Mutating a nanobody against Borreliella burgdorferi ParB

The target was the probable chromosome-partitioning protein ParB from Borreliella burgdorferi.

Target sequence: MDGVFKMIDIHLLDIDNDQPRKSVSLVELEELSISIKENGILQPLIVCKANDRYKIIVGERRFRAAKLIQLTNIPVIEVDIKESCKDFMPLVENIQRENFTPVEEAYAYKNIMNKYSLTQKDLSEKIGKSRTYISNLVRILDLEQEILNAIHRKEISFGHAKVILSLKDRQDRYNLYLIILKKKFSVRDAEKYVKNFSKSIVKKRELEQDPFLNNIKEFLFDKIQTKIDIKGNQNKGKIEIEYFTAGDLKRIVSLFGHSS

Starting nanobody, numbered sequentially along its chain: QVQLQESGGGLVQPGGSLRLSCAASGFILNVYTLSWVRQAPGEGREWVSAIFFILSIKYYADSVKGRFTIARDNVKNTLYLLMDSLKSDDTAVYYCARFPDDDGLDLELAIWGQGTQVTVSS

In silico complex, binder last:
Amino acid sequence: MDGVFKMIDIHLLDIDNDQPRKSVSLVELEELSISIKENGILQPLIVCKANDRYKIIVGERRFRAAKLIQLTNIPVIEVDIKESCKDFMPLVENIQRENFTPVEEAYAYKNIMNKYSLTQKDLSEKIGKSRTYISNLVRILDLEQEILNAIHRKEISFGHAKVILSLKDRQDRYNLYLIILKKKFSVRDAEKYVKNFSKSIVKKRELEQDPFLNNIKEFLFDKIQTKIDIKGNQNKGKIEIEYFTAGDLKRIVSLFGHSS
Amino acid sequence: QVQLQESGGGLVQPGGSLRLSCAASGFILNVYTLSWVRQAPGEGREWVSAIFFILSIKYYADSVKGRFTIARDNVKNTLYLLMDSLKSDDTAVYYCARFPDDDGLDLELAIWGQGTQVTVSS
């Protein structure tokens, strides 16, 4: 899609006044105004023509900054968005027509939701995708850059990304990502790994519930009269003693012969 | 660790061609608006071309339209400027830049490469 470069009178440019936006700090806007005053608008705004006026599609911050310093002529790229430029649906149609990767699609929908102050529910109702699809898609943006790059390059699939996200710990996510690449796991293989991973954690906790250690925990509780937790096994571990006041701390240490 | 690095500049005769490259590291190039900007000796910066994310739209300044082509390679995470029919007026340092221009995102500072020199002389 190509656009036409023009210099447009700022008074012919419109923003969507009916849609609340995420707040932009006045300080940040003033800093942008200073840059524009010194350098001009280096990157044109994207607009579409509506009657004898222009609606801003991209560049609302630059428009607002330009207004603060009272610029009169704004560099724009006029694009021909089919039908009209009345809402965000032409943008959604372009995203769906293009061959976007999951990462590109996720960023695009996030940008639209932010620009038009939409919830994931609002967007799902408008575009005919499930709320779950949008939620999963946007969540992949929380992954580390290396994993995002792999999804973008199709080295791992969106299905793999969803399995990685099912792990809560970031190091566990990264480890699964590396295993997927090294052993060329299918999505099903990755799912089995996560299932067995959860079972391994449960089995480790069951082993940490050693009756011998429980007896020691109860013994220590009877002596100290505060919460005792034991982590580890008979050969190596930690004993944790919880105190809630300075008085508790002094009392506990006095049991070991410390005079306070 | 967000970086842009230009390469591919050099000396070329009028009518010649060059391909500039801008390698991105630390971010996925395709999900941002990216621009080529040039600065001739003793002059201000001049916007040359941009590629915008959501609409997948390519733009060119009138001075280069029909002669320059902006492109990107998702696999290499690299932006290109293919320059044909070069004129002496095209002599400048060429920069790639990522501008904070998406109204739906938090404000970010522009990220510039170091630049690559293009010289067109007979």

All structures and outcomes described here came from computation, and none was measured in the laboratory.

1. When introduced into the starting binder, Ser35 to Gln, Ile54 to Arg and Phe99 to Leu were predicted to impair binding severely. Binder Ser35 had hydrogen-bonded to target Gln43, which binder Phe99 also touched, while Ile54 in CDR2 had nestled against target Leu91, Ile95 and Ala108. The mutant could not be placed reliably, so its contacts were unknown. A charged arginine seemed a poor match for that nonpolar patch, though any of the mutations could have contributed.

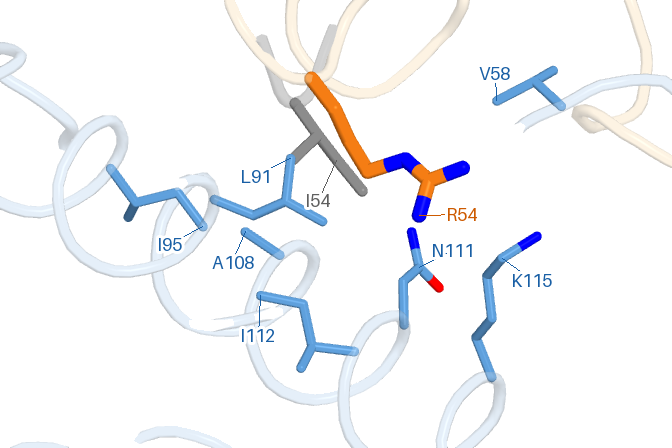
Binder Ile54 to Arg near target Leu91, Ile95 and Ala108, with the old side chain in gray, the new one in orange and target residues in blue. These views use one predicted model apiece and draw its polar contacts as dashes; the text goes by what most predictions agree on, which may be fewer bonds.

2. The mutant carrying Gly26 to Gln and Leu55 to His was expected to bind more weakly than the current lead, still the starting design. Binder Gly26 had only grazed target Gln145, whereas binder Leu55 had rested on target Leu91. No dependable binding arrangement emerged. A more polar histidine may have spoiled the pairing of the leucines, but its effect was not isolated.

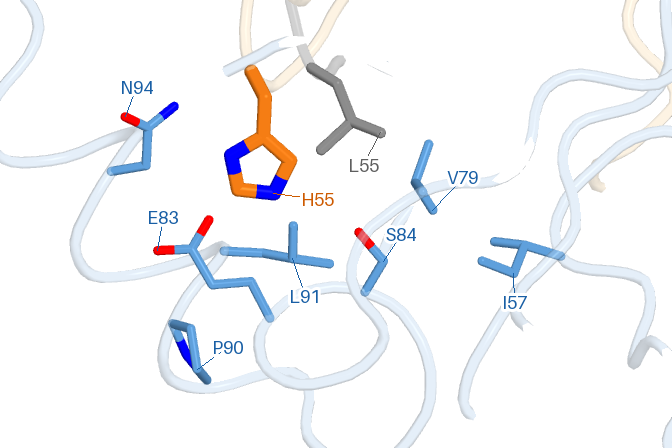
Binder Leu55 to His, with target Pro90, Leu91 and Asn94 among the residues shown.

3. Mutating Asp103 to Gly and Leu105 to Gln left the nanobody a weaker predicted binder. In CDR3, Asp103 had formed salt bridges with target Arg21 and Lys115, despite lying near the like-charged target Glu60, and binder Leu105 had lacked a consistent partner. Glycine has no side chain to make such bridges and also loosens a loop. Either effect might have mattered, but the mutant's placement was too uncertain to tell.

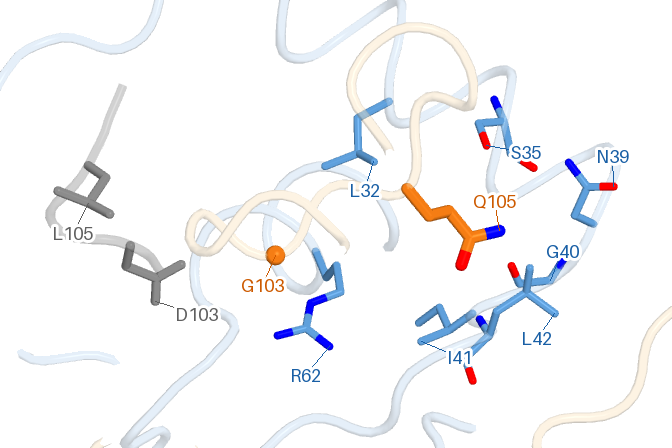
Binder Leu105 to Gln and Asp103 to Gly, laid onto the earlier design's pose, with target Leu32, Leu42 and Arg62.

4. With Leu55 to Tyr and Asp101 to Ile, the predicted affinity fell. Binder Leu55 had touched target Leu91, while binder Asp101 had made no lasting contact. That made the bulkier ring at position 55 the likelier culprit, although there was no trustworthy model of the complex to confirm it.

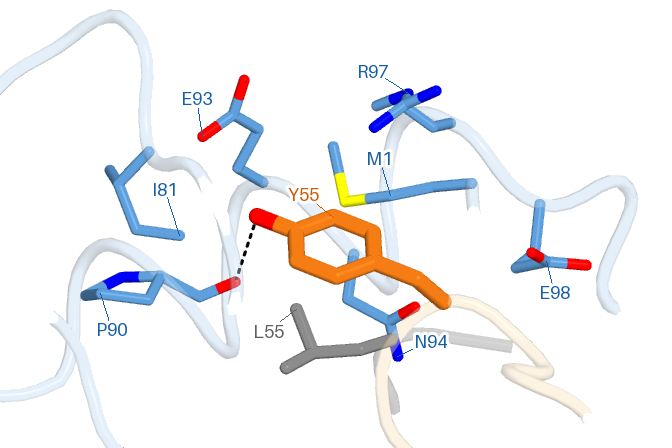
Binder Leu55 to Tyr, shown with target Met1, Pro90, Glu93 and Asn94.

5. Introduced together, Leu55 to Asn and Asp103 to Gln impaired computed binding. The binder gave up a nonpolar side chain against target Leu91 and the charge that had paired with target Arg21 and Lys115. Neutral, polar amides would be unlikely to fill either role, and the mutant found no convincing position on the target.

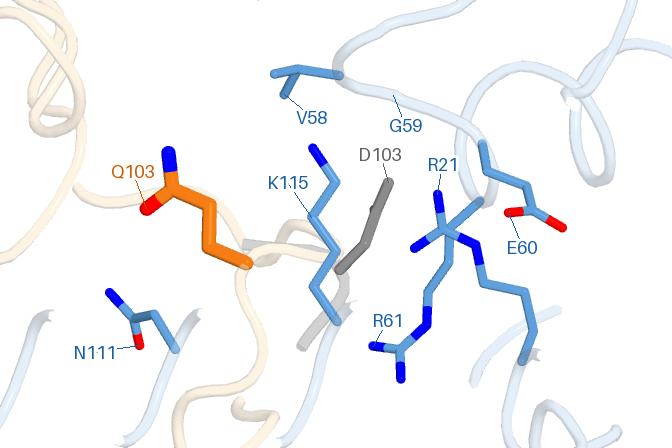
Binder Asp103 to Gln amid target Arg21, Glu60 and Lys115.

6. The Phe53 to Trp and Ile57 to Tyr mutant was expected to bind about as tightly as the current lead. Binder Phe53 had lain against target Phe100, Glu104, Tyr107 and Ala108, whereas tryptophan met target Ala108 and Asn111. Binder Tyr57 kept the isoleucine's contact with target Met1 but lost target Val79, and the backbone hydrogen bond from binder Ile54 to target Asn94 disappeared. The larger rings seemed to be tolerated without benefit, and neither was kept.

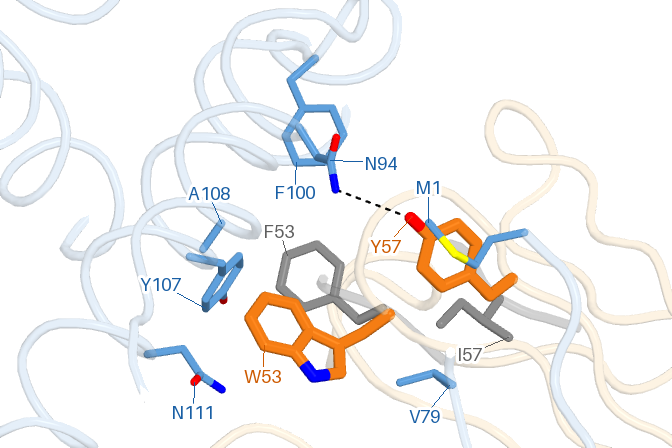
Binder Phe53 to Trp and Ile57 to Tyr, with target Met1, Val79, Phe100, Ala108 and Asn111.

7. Changing Ile54 to Thr and Leu55 to Ser made the nanobody a weaker binder in the prediction. Both original side chains had leaned on target Leu91, with binder Ile54 also reaching target Ile95 and Ala108. Small hydroxyl-bearing residues would probably cover this greasy surface less well. The mutant had no reliable pose, and the starting design remained the current lead.

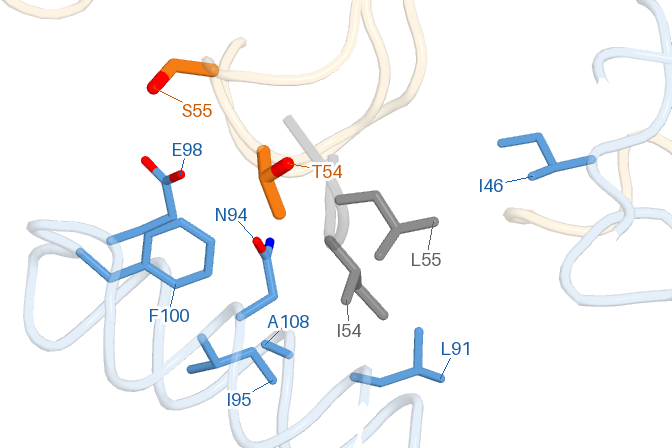
Binder Ile54 to Thr and Leu55 to Ser, laid onto the earlier design's pose beside target Leu91, Ile95 and Ala108.

8. With Phe52 to Trp and Ser56 to Gly, the predicted affinity rose. In CDR2, Phe52 had touched target Ile46, and tryptophan kept that contact while extending to the target's Ile57 and Val58. Binder Ser56 had merely brushed the target, and glycine made no steady contact. Wider coverage of nonpolar surface by the indole was a plausible explanation, although glycine might also have eased the loop's turn. Both mutations were carried forward in the new lead.

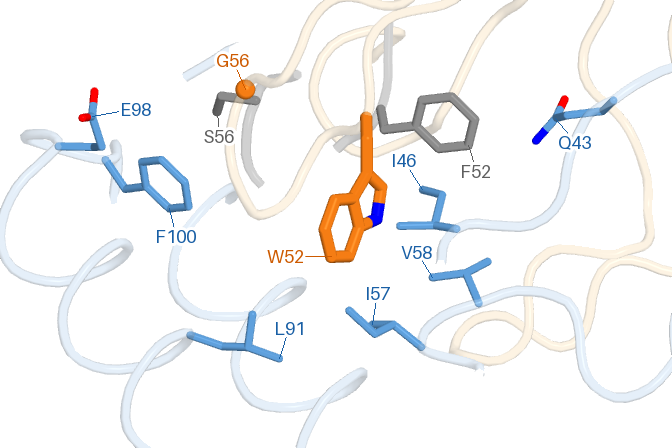
Binder Phe52 to Trp and Ser56 to Gly, with target Ile46, Ile57 and Val58.

9. When added to the current lead, Phe99 to Trp, Leu105 to Asp and Glu108 to Ala improved modelled binding. The nanobody shifted on the target. Binder Leu105 had by then been lying against target Tyr107 and Asn111, but aspartate sat by target Leu32, Arg61 and Arg62 and formed a salt bridge with Arg61. Binder Trp99 stayed on target Gln43 without the old contact to Leu42, and binder position 108 had no regular partner before or after. Bringing an acid to neighboring arginines made chemical sense, but its share of the gain could not be separated out. All three CDR3 mutations were kept.

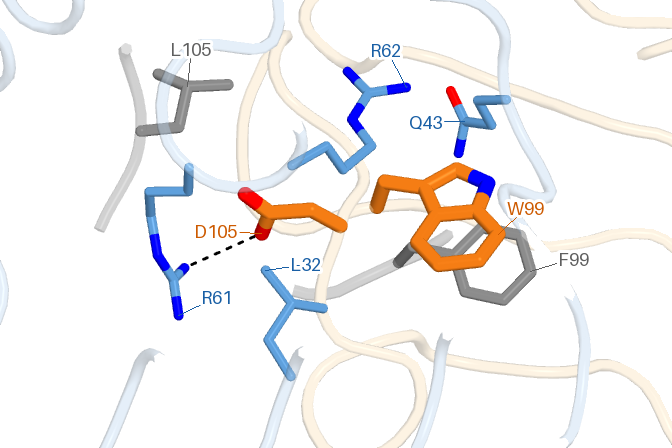
Binder Leu105 to Asp and Phe99 to Trp near target Leu32, Gln43, Arg61 and Arg62, with the old binder laid onto the new pose.

10. Compared with the current lead, the Leu55 to Tyr and Asp103 to Tyr mutant was expected to bind far more weakly. Binder Leu55 had fitted among target Met1, Ile46, Leu91 and Asn94, whereas tyrosine met target Ile57, Val58 and Leu91. Binder Tyr103 still touched target Lys115 but lacked the aspartate's salt bridge to it and the hydrogen bonds to target Gly59 and Arg62. The nanobody moved, and its Phe53 came away from target Glu104, Tyr107 and Ala108. The damage may therefore have extended beyond the mutated sites.

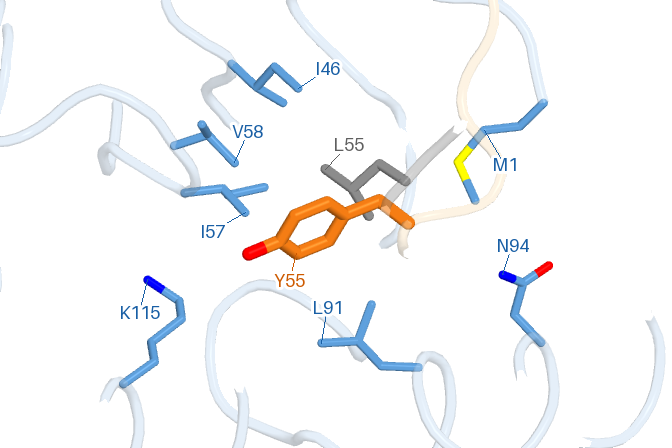
Binder Leu55 to Tyr among target Met1, Ile46, Ile57, Val58 and Leu91.

11. Mutating Asn30 to His and Asp103 to Lys left a much weaker predicted binder. In CDR1, histidine preserved the hydrogen bond to target Glu104 and added contact with target His152. Binder Lys103 lost the aspartate's links to target Gly59, Arg62 and Lys115 and found no stable replacement. The pose changed, and binder Ile54 parted from target Ala108. Repulsion between the new lysine and target Lys115 was a reasonable, though unproven, explanation.

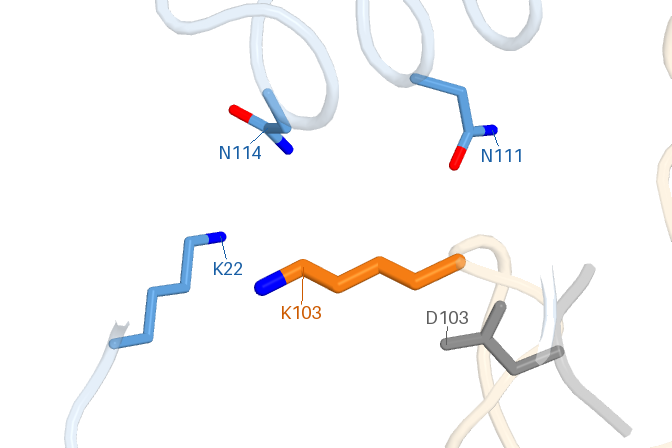
Binder Asp103 to Lys with target Lys22, Asn111 and Asn114, the old binder laid onto the new pose.

12. With Phe53 to Asn, Leu55 to Ile and Gly104 to Gln, the computed affinity fell sharply. Binder Phe53 had spanned target Phe100, Glu104, Tyr107 and Ala108, but asparagine only skimmed target Asn111. Of the leucine's partners, binder Ile55 retained just target Leu91. Binder Gln104 lost the glycine's backbone hydrogen bond to target Gln43 and scarcely reached target Arg61. Because every mutated site lost contacts and the nanobody also moved, no single mutation could be blamed.

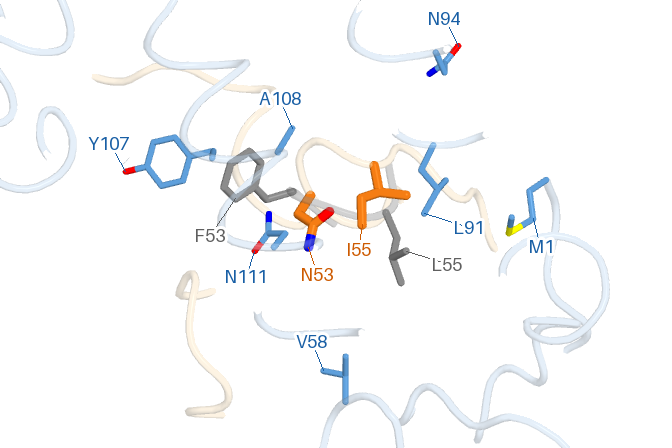
Binder Leu55 to Ile and Phe53 to Asn, with target Leu91, Tyr107, Ala108 and Asn111.

13. When introduced into the current lead, Tyr59 to Val and Asp103 to Phe were predicted to improve binding. Binder Val59 kept the tyrosine's contacts with target Phe5 and Ile77 and exchanged target Pro44 for Gly3. Binder Phe103 gave up the aspartate's hydrogen bonds and salt bridge to settle among target Val58, Leu91, Asn111, Ile112 and Lys115. Burying a nonpolar ring there may have more than repaid the lost polar bonds. Tyrosine at this position had been part of a much poorer mutant, perhaps because of its hydroxyl or the accompanying Leu55 to Tyr. Val59 and Phe103 were both carried forward, with their separate contributions unknown.

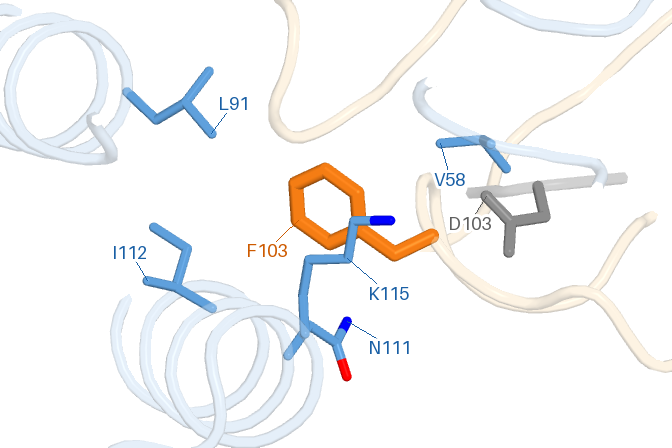
Binder Asp103 to Phe among target Val58, Leu91, Asn111, Ile112 and Lys115, with the old binder laid onto the new pose.

14. The Tyr32 to Phe and Asp101 to Pro mutant was expected to bind roughly as tightly as the current lead. Binder Tyr32 had hardly touched target Tyr107, and phenylalanine had no consistent partner. Binder Asp101 had rested against target Asn111, which proline only grazed. Elsewhere, binder Ser35 gained a hydrogen bond to target Gln43, while binder Asp105 lost one to the backbone of target Glu60. These gains and losses may have balanced, and the mutations were not kept.

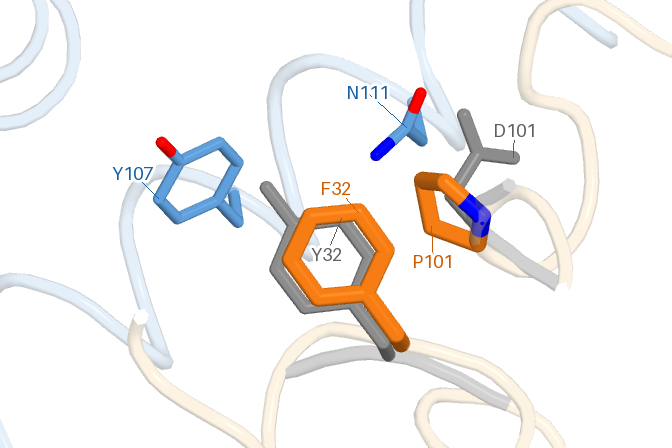
Binder Asp101 to Pro and Tyr32 to Phe beside target Tyr107 and Asn111.

15. Changing Gly26 to Ser and Phe27 to Trp produced a weaker predicted binder. Both original CDR1 residues had lightly brushed target Gln145. Serine did the same, while tryptophan spread across target Val103, Gln145, Leu148 and Asn149. Farther away, binder Val59, Asp101 and Asp105 lost contact with target Phe5, Asn111 and Gly59, respectively, although new hydrogen bonds also appeared. The contacts did not clearly explain the decline, and the current lead was retained.

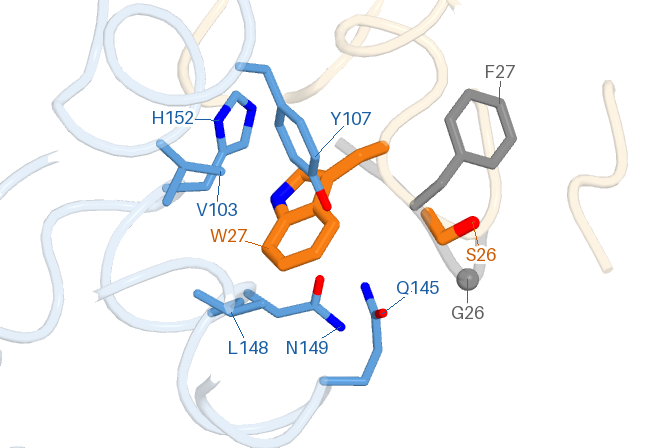
Binder Phe27 to Trp and Gly26 to Ser, with target Val103, Gln145, Leu148 and Asn149.

The best design overall was mutant 13, which was predicted to bind far better than the starting nanobody and had a confidently modelled interface. It carried Phe52 to Trp, Ser56 to Gly, Tyr59 to Val, Phe99 to Trp, Asp103 to Phe, Leu105 to Asp and Glu108 to Ala.

Final sequence: QVQLQESGGGLVQPGGSLRLSCAASGFILNVYTLSWVRQAPGEGREWVSAIWFILGIKVYADSVKGRFTIARDNVKNTLYLLMDSLKSDDTAVYYCARWPDDFGDDLALAIWGQGTQVTVSS

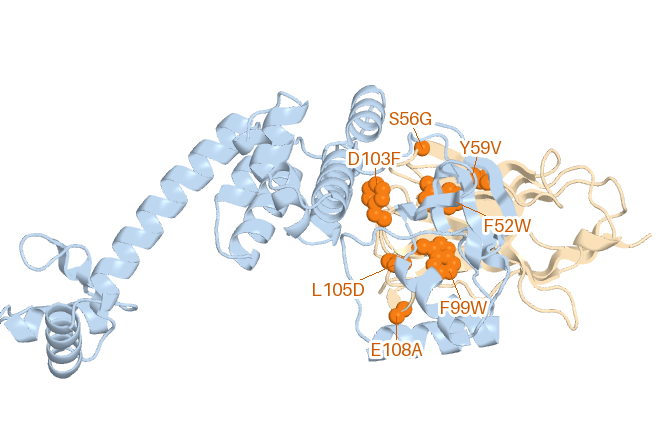
The whole final complex, with the target in pale blue, the binder in pale orange and the side chains that differ from the start as orange spheres.

Against this target, the predictions favored a largely nonpolar CDR2. Binder Trp52 covered target Ile46 and Ile77, and an aromatic residue at binder position 53 lay against the target helix bearing Tyr107 and Ala108. Aliphatic side chains filled in around them, with Ile54 on target Leu91 and Ala108, Leu55 on target Met1 and Ile46, and Val59 on target Phe5 and Ile77.

In CDR3, the favored combination was tryptophan at 99 against target Leu42 and Gln43, phenylalanine at 103 among target Val58, Leu91 and Ile112, and an acid at 105 beside target Arg61 and Arg62. These residues arrived alongside other mutations, so the evidence supported them as a set. Unchanged residues completed the interface: binder Ile28 and Val31 supplied nonpolar contacts to target Leu148 and Tyr107, respectively, binder Asn30 hydrogen-bonded to target Glu104, and framework Arg45, Trp47 and Trp112 gathered around target Leu42.

The predictions disfavored mutants with polar or charged residues at binder positions 53 and 54, and those with glycine, glutamine, tyrosine or lysine at 103. They also went against every mutant that replaced binder Leu55, even with isoleucine, and the one that enlarged binder positions 26 and 27. None of these mutations was tested alone, but the pattern favored preserving the binder's Phe53, Ile54 and Leu55 while matching CDR3 to the nonpolar and basic patches nearby.